Target: PTS system fructose-like EIIB component 2 from Escherichia coli O6:H1.

Target sequence: MTKIIAVTACPSGVAHTYMAAEALESAAKAKGWEVKVETQGSIGLENELTAEDVASADMVILTKDIGIKFEERFAGKTIVRVNISDAVKRADAIMSKIEAHLAQTA

Starting antibody Fv, with heavy (HC) and light (LC) chains each numbered sequentially: VH: QVQLVQSGAEVKKPGASVKVSCKASGYTFTSHYMNWVRQATGQGLEWMGWMSPDDGDTGYAQKFQGRVTMTRNTSISTAYMELSSLRSEDTAVYYCARELGDDEDDDDDYMDVWGQGTTVTVSS VL: QSVLTQPPSVSAAPGQKVTISCSGSSSNSKIKIIYWYQQLPGTAPKLLIYSNNKRASGIPDRFSGSKSGTSATLGITGLQTGDEADYYCGTAKNGGVYLKVFGGGTKLTVL

The predicted pose of the binder on its target:
């Protein structure tokens, strides 16, 4: 089973951070994938990715609008960087591109 | 000054199509999603979909899938909404509304600037 | 049916305060943010409040927004006859497909 992990963060730390997390979760689950999304919002880190989560992940999605805290955790992983507004609106397209990438590299 | 100016009122027969234009000025047209919203007389606001002027991608509300096409011409900073197979219940005012773009201080899905509206009347 | 529920109308006298509620149709919808728009008679909607409680540029501080649990509130103090309008709450969500939704609207009458 494909496992996706993600970190979302946005300039305000309020609206897009949590909307993108919901969208990415829904889109990954629609593919039948395992998913966990950490949010780095204004109230701090939530749903923190563990070392086990990182080790078992096939892909890492990071929003690129602002810097992601503790990004060194993902050294050696395949990372996809997205604008958070695209994660909010086009999460299904992001997941389809990931699916195509995984099929090519399998 | 940011401005959205829409095309004039249209009267159509059932089964026809209408194409409404929305000319943007005062900002970088490709940096903001464009939305279309309609409002039948005495009714509330109904979201129709979004269009990205940068690459032309769209997302339509389920109700309008198959009947709506949202496009743009970036050389003249103009968005378009075309609604086909018109019915009397499509009689409404149609608005374009730009979405706030992502930046360091603010990032949200609200529509901060609206066009003046285009009345489309569908009658036999 | 609308995901967001608003009272169809409210009224108050000039100088008074009014509140307009906006609530989700289900506790599971987890509405994260609420916007408020004002629509004066015969005009396009205008943004009043974004991100639950932030005023848009040029909006006087007698307009306020708040969110608590599954509901949000637009507050208007010092009512003026020019505040007579339709008020819409809105949100956006993506539980599989991105969509924006509006409440049914509230007509404010200033008597």
């Amino acid at each position: 089973m494909t496992k996706i992990i993600a970190v979302t963060a946005c300039p305000s730390g309020v609206a897009h951070t949590y909307m993108a997390a919901e969208a990415l979760e829904s889109a990954a689950k629609a593919k039948g994938w395992e998913v966990k999304v950490e949010t780095q919002g204004s109230i701090g880190l939530e749903n923190e990715l563990t070392a086990e989560d990182v080790a078992s992940a096939d892909m890492v999605i990071l929003t690129k609008d602002i810097g992601i805290k503790f990004e060194e955790r993902f050294a050696g992983k395949t990372i996809v960087r997205v604008n958070i507004s695209d994660a909010v609106k086009r999460a299904d397209a992001i997941m389809s591109k990931i699916e195509a990438h995984l099929a090519q590299t399998a | 000054q940011v401005q959205l100016v829409q095309s004039g009122a249209e009267v159509k027969k059932p089964g026809a199509s209408v194409k409404v234009s929305c000319k943007a000025s005062g900002y970088t047209f490709t940096s903001h999603y464009m939305n279309w919203v309609r409002q039948a007389t005495g009714q509330g606001l109904e979201w129709m979909g979004w269009m990205s002027p940068d690459d032309g991608d769209t997302g339509y509300a389920q109700k309008f899938q198959g009947r709506v096409t949202m496009t743009r011409n970036t050389s003249i900073s103009t968005a378009y909404m075309e609604l086909s197979s018109l019915r009397s219940e499509d009689t409404a005012v149609y608005y374009c509304a730009r979405e706030l773009g992502d930046d360091e201080d603010d990032d949200d899905d609200y529509m901060d600037v609206w066009g003046q509206g285009t009345t489309v009347t569908v009658s036999s | 049916q609308s995901v967001l529920t608003q009272p169809p109308s409210v009224s108050a006298a000039p100088g008074q305060k009014v509140t307009i509620s906006c609530s989700g149709s289900s506790s599971n919808s987890k509405i994260k943010i609420i916007y408020w728009y004002q629509q004066l008679p015969g005009t396009a909607p205008k943004l009043l409040i974004y991100s639950n409680n932030k005023r848009a540029s040029g909006i006087p501080d007698r307009f306020s927004g708040s969110k608590s649990g599954t509901s949000a509130t637009l507050g208007i103090t010092g009512l003026q006859t020019g505040d007579e309008a339709d008020y819409y709450c809105g949100t956006a969500k993506n539980g599989g497909v991105y969509l924006k939704v509006f409440g049914g609207g509230t007509k404010l009458t200033v008597l």

All structures and binding effects are computational predictions, and none has been measured.

## Mutant 1

LC Lys32His replaces a CDR-L1 lysine that has no stable contact with the target. Predicted affinity rises over the starting design, and this mutant becomes the reference. The histidine lies against target Tyr18, Met19 and Glu22 and hydrogen-bonds to Glu22. A compact polar ring probably fits this helical surface better than a long, flexible lysine.

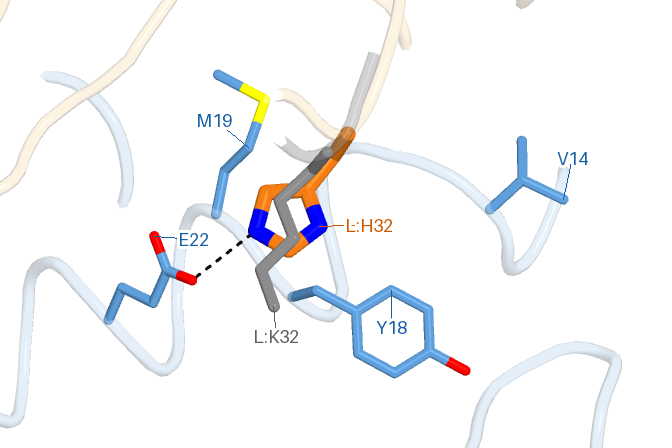
LC Lys32His, with the old side chain in gray, the new one in orange and target Val14, Tyr18, Met19 and Glu22 in blue. Dashes in these pictures mark polar contacts in a single prediction; the description keeps to bonds found in a majority of the models.

## Mutant 2

HC Asp102Ile alters a CDR-H3 aspartate that hydrogen-bonds to target Ser85 and sits near the like charge of target Asp65. The mutant ranks lower than the reference. Isoleucine finds no lasting partner, which suggests that the hydrogen bonds are worth more than relief from charge repulsion.

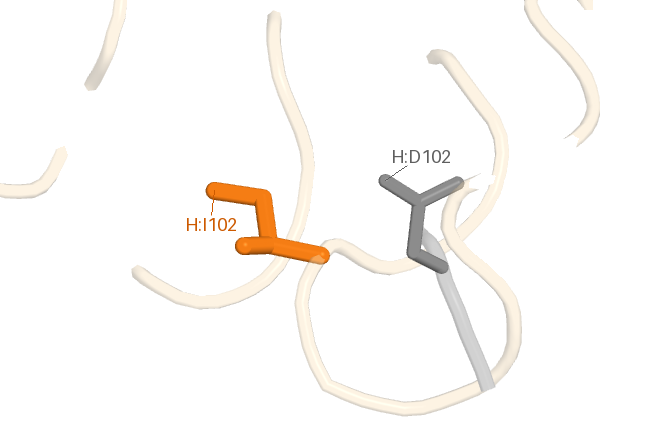
HC Asp102Ile, with the old binder superimposed on the new pose and no target residue near enough to draw.

## Mutant 3

HC Asp105Met and Asp107Thr in CDR-H3 accompany LC Ile33Leu in CDR-L1. HC Asp105 grazes target Pro11, while HC Asp107 contacts target Cys10, Pro11 and His16 and hydrogen-bonds to Ser12. LC Ile33 rests on target Ala15. The predicted effect is negative.

The methionine makes a backbone hydrogen bond with target Ser12 and the leucine keeps Ala15, but the threonine loses Cys10 and Ser12. LC His32 also loses its contact with target Tyr18 and its bond to Glu22. Losses at either site may contribute.

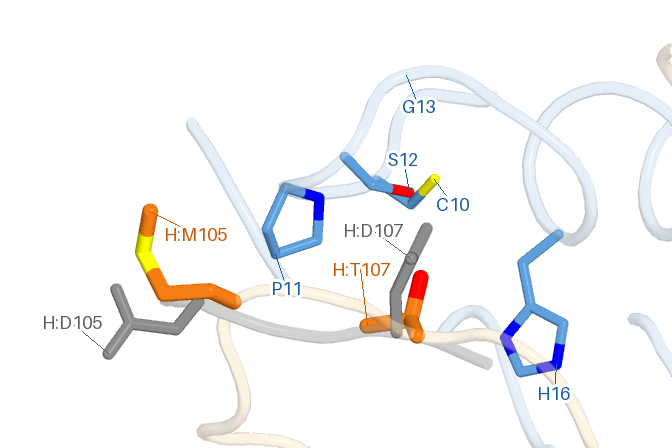
HC Asp107Thr and Asp105Met beside target Cys10, Pro11, Ser12, Gly13 and His16.

## Mutant 4

This mutant combines HC Tyr33Phe (CDR-H1), HC Glu104Asp (CDR-H3) and LC Ala92His (CDR-L3). The tyrosine lies against target Lys89 and Arg90 and hydrogen-bonds to Asp86 and Arg90. The glutamate has no regular partner, and the alanine brushes target Met19. The mutant scores far below the reference.

In a shifted pose, the phenylalanine touches only target Arg90, the histidine meets Met19, and the new aspartate presses against Asp65. HC Trp50 leaves target Lys89 and Arg90. Repulsion or added bulk could displace the binder, but no change is isolated.

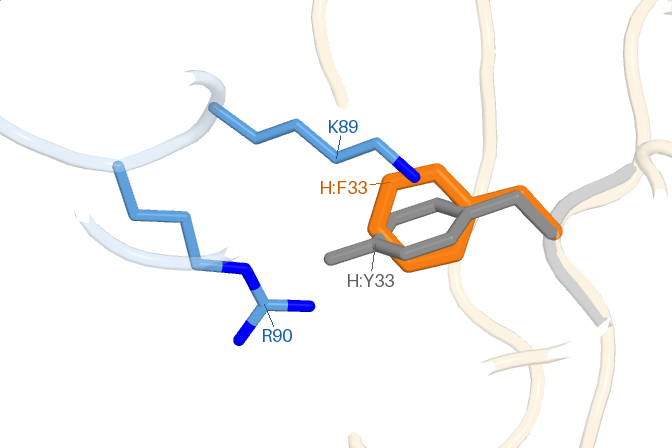
HC Tyr33Phe with target Lys89 and Arg90, the old binder overlaid on the new pose.

## Mutant 5

HC Ser52Asp (CDR-H2) replaces a serine hydrogen-bonded to target Arg90, and LC Gly95Ser (CDR-L3) replaces a glycine whose backbone bonds to target Ser26. Predicted affinity is essentially unchanged, and the reference stays. The aspartate forms a salt bridge with target Arg90 and the new serine bonds to Glu22. These gains may be offset as HC Tyr33 loses its bond to target Asp86 and its packing against Arg90.

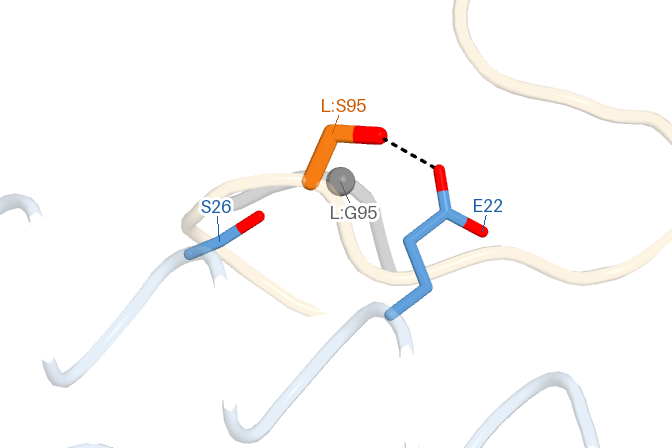
LC Gly95Ser with target Glu22 and Ser26.

## Mutant 6

LC Ile33Leu, Ser51Tyr and Tyr98Glu alter CDR-L1, CDR-L2 and CDR-L3, respectively. The isoleucine contacts target Ala15, the serine has no stable partner, and LC Tyr98 covers target Val88 and Lys89. The combination is expected to reduce affinity greatly. The complex cannot be modelled reliably, so the new contacts are unknown. Losing the aromatic cover is a plausible but unproven cause.

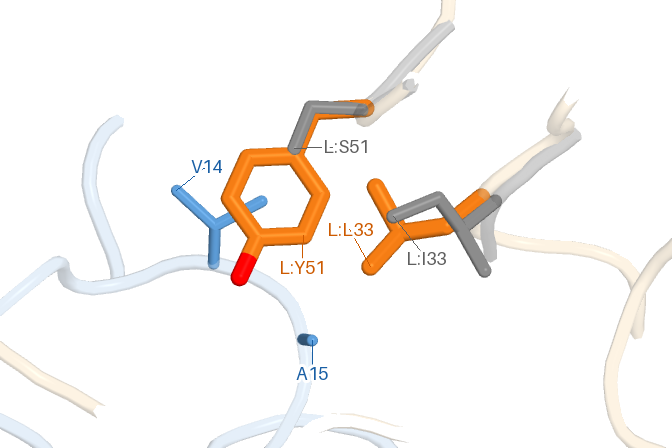
LC Ile33Leu and Ser51Tyr with target Val14 and Ala15, the old binder overlaid on the new pose.

## Mutant 7

HC Tyr33Asp and Ser52Asp are joined by LC Lys30Arg in CDR-L1. The tyrosine engages target Asp86, Lys89 and Arg90, the serine bonds to Arg90, and the lysine only skims Glu22. The mutant ranks slightly higher and becomes the reference.

HC Asp33 forms a salt bridge with target Lys89, HC Asp52 forms one with target Arg90, and LC Arg30 leans on target Glu22. Charge pairing probably compensates for the lost tyrosine contacts, although the changes are not separated here.

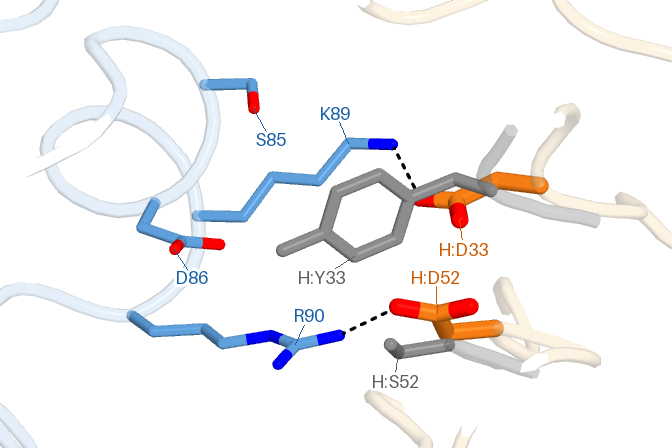
HC Tyr33Asp and Ser52Asp with target Ser85, Asp86, Lys89 and Arg90.

## Mutant 8

HC Asp55Tyr in CDR-H2 is combined with HC Asp105Gln and Asp108Ser in CDR-H3. HC Asp55 pairs with target Arg90, HC Asp105 has no persistent contact, and HC Asp108 hydrogen-bonds to target His16. Predicted affinity falls. Neither tyrosine nor glutamine engages the target, the serine scarcely reaches target His16, and LC His32 loses target Glu22. The loss of polar contacts is a likely reason.

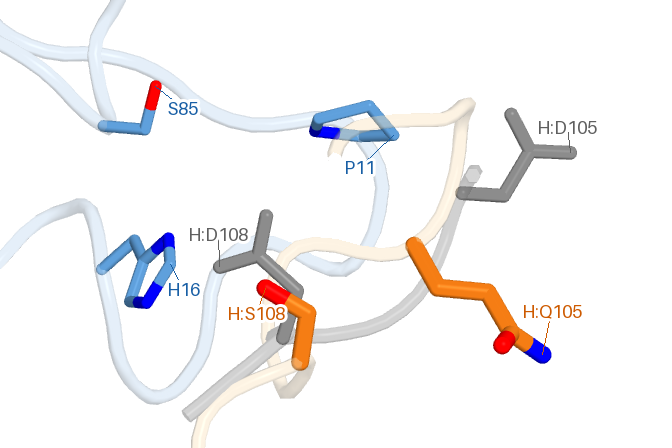
HC Asp108Ser and Asp105Gln with target Pro11, His16 and Ser85.

## Mutant 9

HC Tyr110Ala trims a CDR-H3 residue with no stable target contact, and LC Gly95Ser again replaces the glycine bonded to target Ser26. The predicted effect is positive, and both changes enter the reference.

The serine hydrogen-bonds to target Glu22, the alanine remains unengaged, and HC Asp52 and Asp55 lose their salt bridges to target Arg90. The new bond may help, but it also forms in mutant 5 without net gain, so the contacts do not fully explain the result.

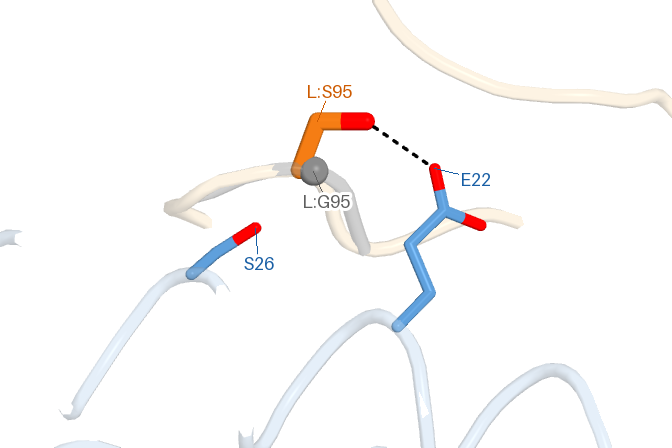
LC Gly95Ser beside target Glu22 and Ser26.

## Mutant 10

LC His32Lys is paired with LC Asn94Phe in CDR-L3. The histidine contacts target Tyr18, Met19 and Glu22, while the asparagine touches Ala23 and bonds to the Val88 backbone. The mutant probably ranks lower and is not kept.

The phenylalanine spreads over target Met19, Glu22, Ala23 and Val88 but lacks the Val88 hydrogen bond, and the lysine only grazes Glu22. In line with mutant 1, losing the histidine may outweigh the added packing.

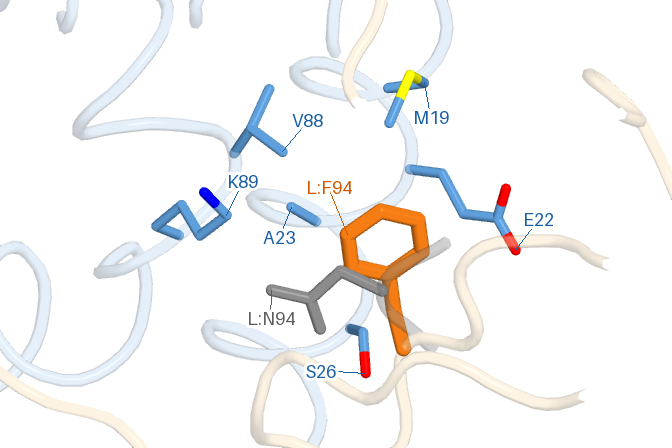
LC Asn94Phe with target Met19, Glu22, Ala23, Ser26, Val88 and Lys89.

## Mutant 11

HC Asp107Gln and Asp108Leu alter neighboring CDR-H3 residues. The first contacts target Cys10 and His16 and bonds to Ser12, whereas the second now only brushes His16. The pair scores below the reference.

The pose moves, placing the leucine against target His16, Ser85 and Lys89 and leaving the glutamine in marginal contact with His16. As in mutant 3, a short carboxylate at HC 107 seems better suited to the target's Ser12 loop.

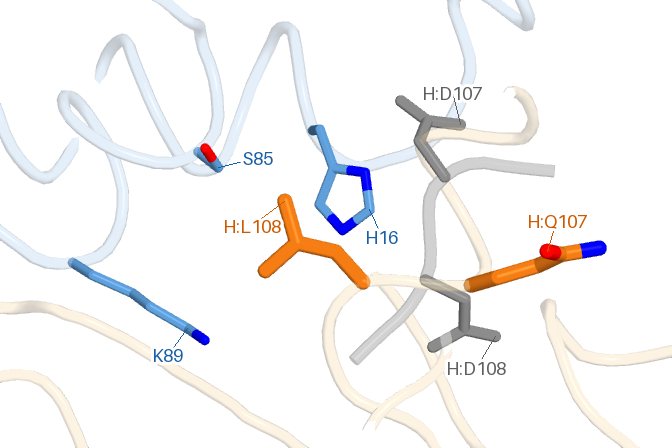
HC Asp107Gln and Asp108Leu with target His16, Ser85 and Lys89, the old binder overlaid on the new pose.

## Mutant 12

LC Asn28Arg changes a CDR-L1 residue with no lasting target contact. The mutant ranks about level with the reference, which is retained. Arginine also finds no partner, so its charge probably lies too far from the target to matter.

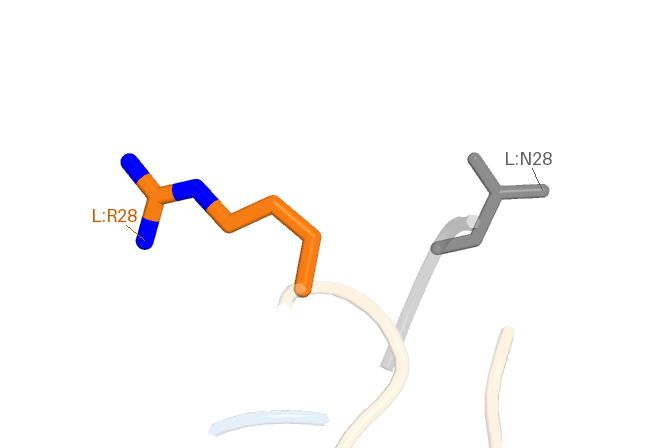
LC Asn28Arg, with the old binder superimposed on the new pose and no target residue in drawing range.

## Mutant 13

LC Ser29Leu replaces the next CDR-L1 residue, likewise without a stable partner. Predicted affinity holds roughly steady, and the change is not kept. The leucine stays off the target, and contact adjustments elsewhere, around target His16 and Met19, appear to have little net effect.

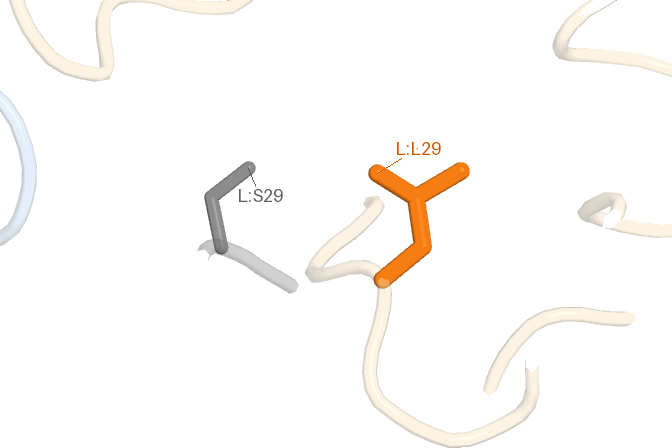
LC Ser29Leu, with the old binder overlaid on the new pose and no target residue close enough to show.

## Mutant 14

LC Ser29Ile and Ser95Gly replace, respectively, the unengaged serine and the serine bonded to target Glu22. Predicted affinity falls sharply. The isoleucine makes no stable contact, and the glycine hardly reaches target Glu22. As the pose shifts, HC Trp50, HC Asp107 and LC His32 lose packing against target Arg90, His16 and Tyr18, respectively.

Since LC 29 tolerates leucine, the loss of LC Ser95 is the likelier cause, although isoleucine is not tested alone.

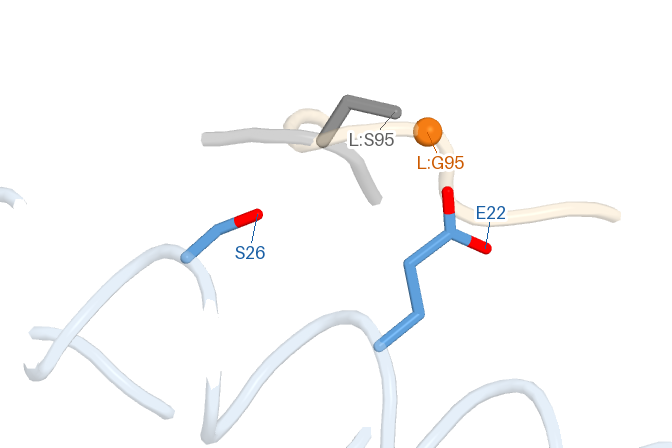
LC Ser95Gly with target Glu22 and Ser26.

## Mutant 15

HC Asp33Tyr replaces the aspartate paired with target Lys89, and LC Ser29Leu again replaces a serine that does not engage the target. Together they are expected to reduce affinity. The tyrosine lies against target Lys89 and Arg90 and bonds to Arg90, while the leucine remains free. HC Asp107 and Asp109 lose contacts with target His16.

Because LC Ser29Leu is neutral alone, the decline points to HC 33, where a salt bridge seems preferable to aromatic packing.

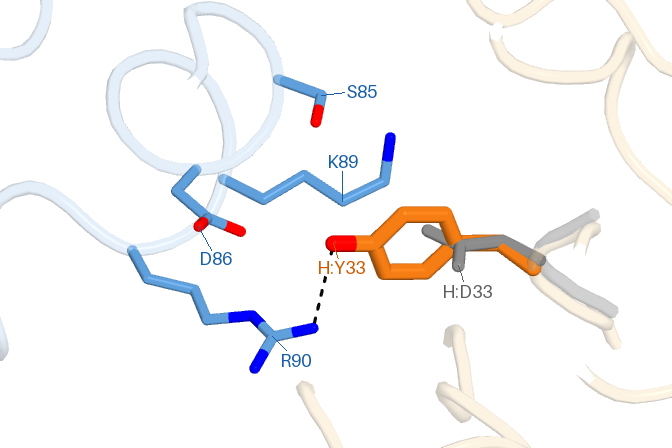
HC Asp33Tyr with target Ser85, Asp86, Lys89 and Arg90.

## Final design

Mutant 9 is the best overall, ranking far higher than the starting design, and its interface is predicted with confidence. It carries HC Tyr33Asp, Ser52Asp and Tyr110Ala, together with LC Lys30Arg, Lys32His and Gly95Ser.

Final sequence: VH: QVQLVQSGAEVKKPGASVKVSCKASGYTFTSHDMNWVRQATGQGLEWMGWMDPDDGDTGYAQKFQGRVTMTRNTSISTAYMELSSLRSEDTAVYYCARELGDDEDDDDDAMDVWGQGTTVTVSS VL: QSVLTQPPSVSAAPGQKVTISCSGSSSNSRIHIIYWYQQLPGTAPKLLIYSNNKRASGIPDRFSGSKSGTSATLGITGLQTGDEADYYCGTAKNSGVYLKVFGGGTKLTVL

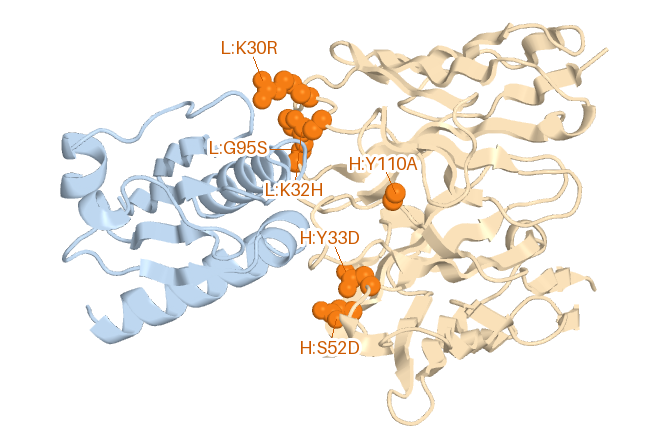
The final complex, with the target pale blue, the binder pale orange and side chains that differ from the start as orange spheres.

## What the predictions favor

Around target Lys89 and Arg90, the predictions favor acidic side chains supported by aromatic packing. HC Asp33 and Glu99 pair with the lysine and HC Asp57 with the arginine, while HC Trp50 covers both and LC Tyr98 covers target Val88 and Lys89. Further salt bridges to target Arg90 do not ensure a gain, as they return in several lower-ranking mutants.

In CDR-H3, short hydrogen-bond acceptors are favored: HC Asp102 for target Ser85, HC Asp107 for target Ser12 and HC Asp109 for target His16. The target helix bearing Tyr18, Met19 and Glu22 suits a polar ring at LC 32 and, probably, a small hydroxyl at LC 95. LC Ile33 adds nonpolar contact with target Ala15, and LC Asn94 bonds to the target Val88 backbone.

Single changes at LC 28 and 29 offer no predicted gain. The models disfavor trading the engaged CDR-H3 aspartates for neutral or hydrophobic residues, and combinations that add packing at the expense of hydrogen bonds or salt bridges.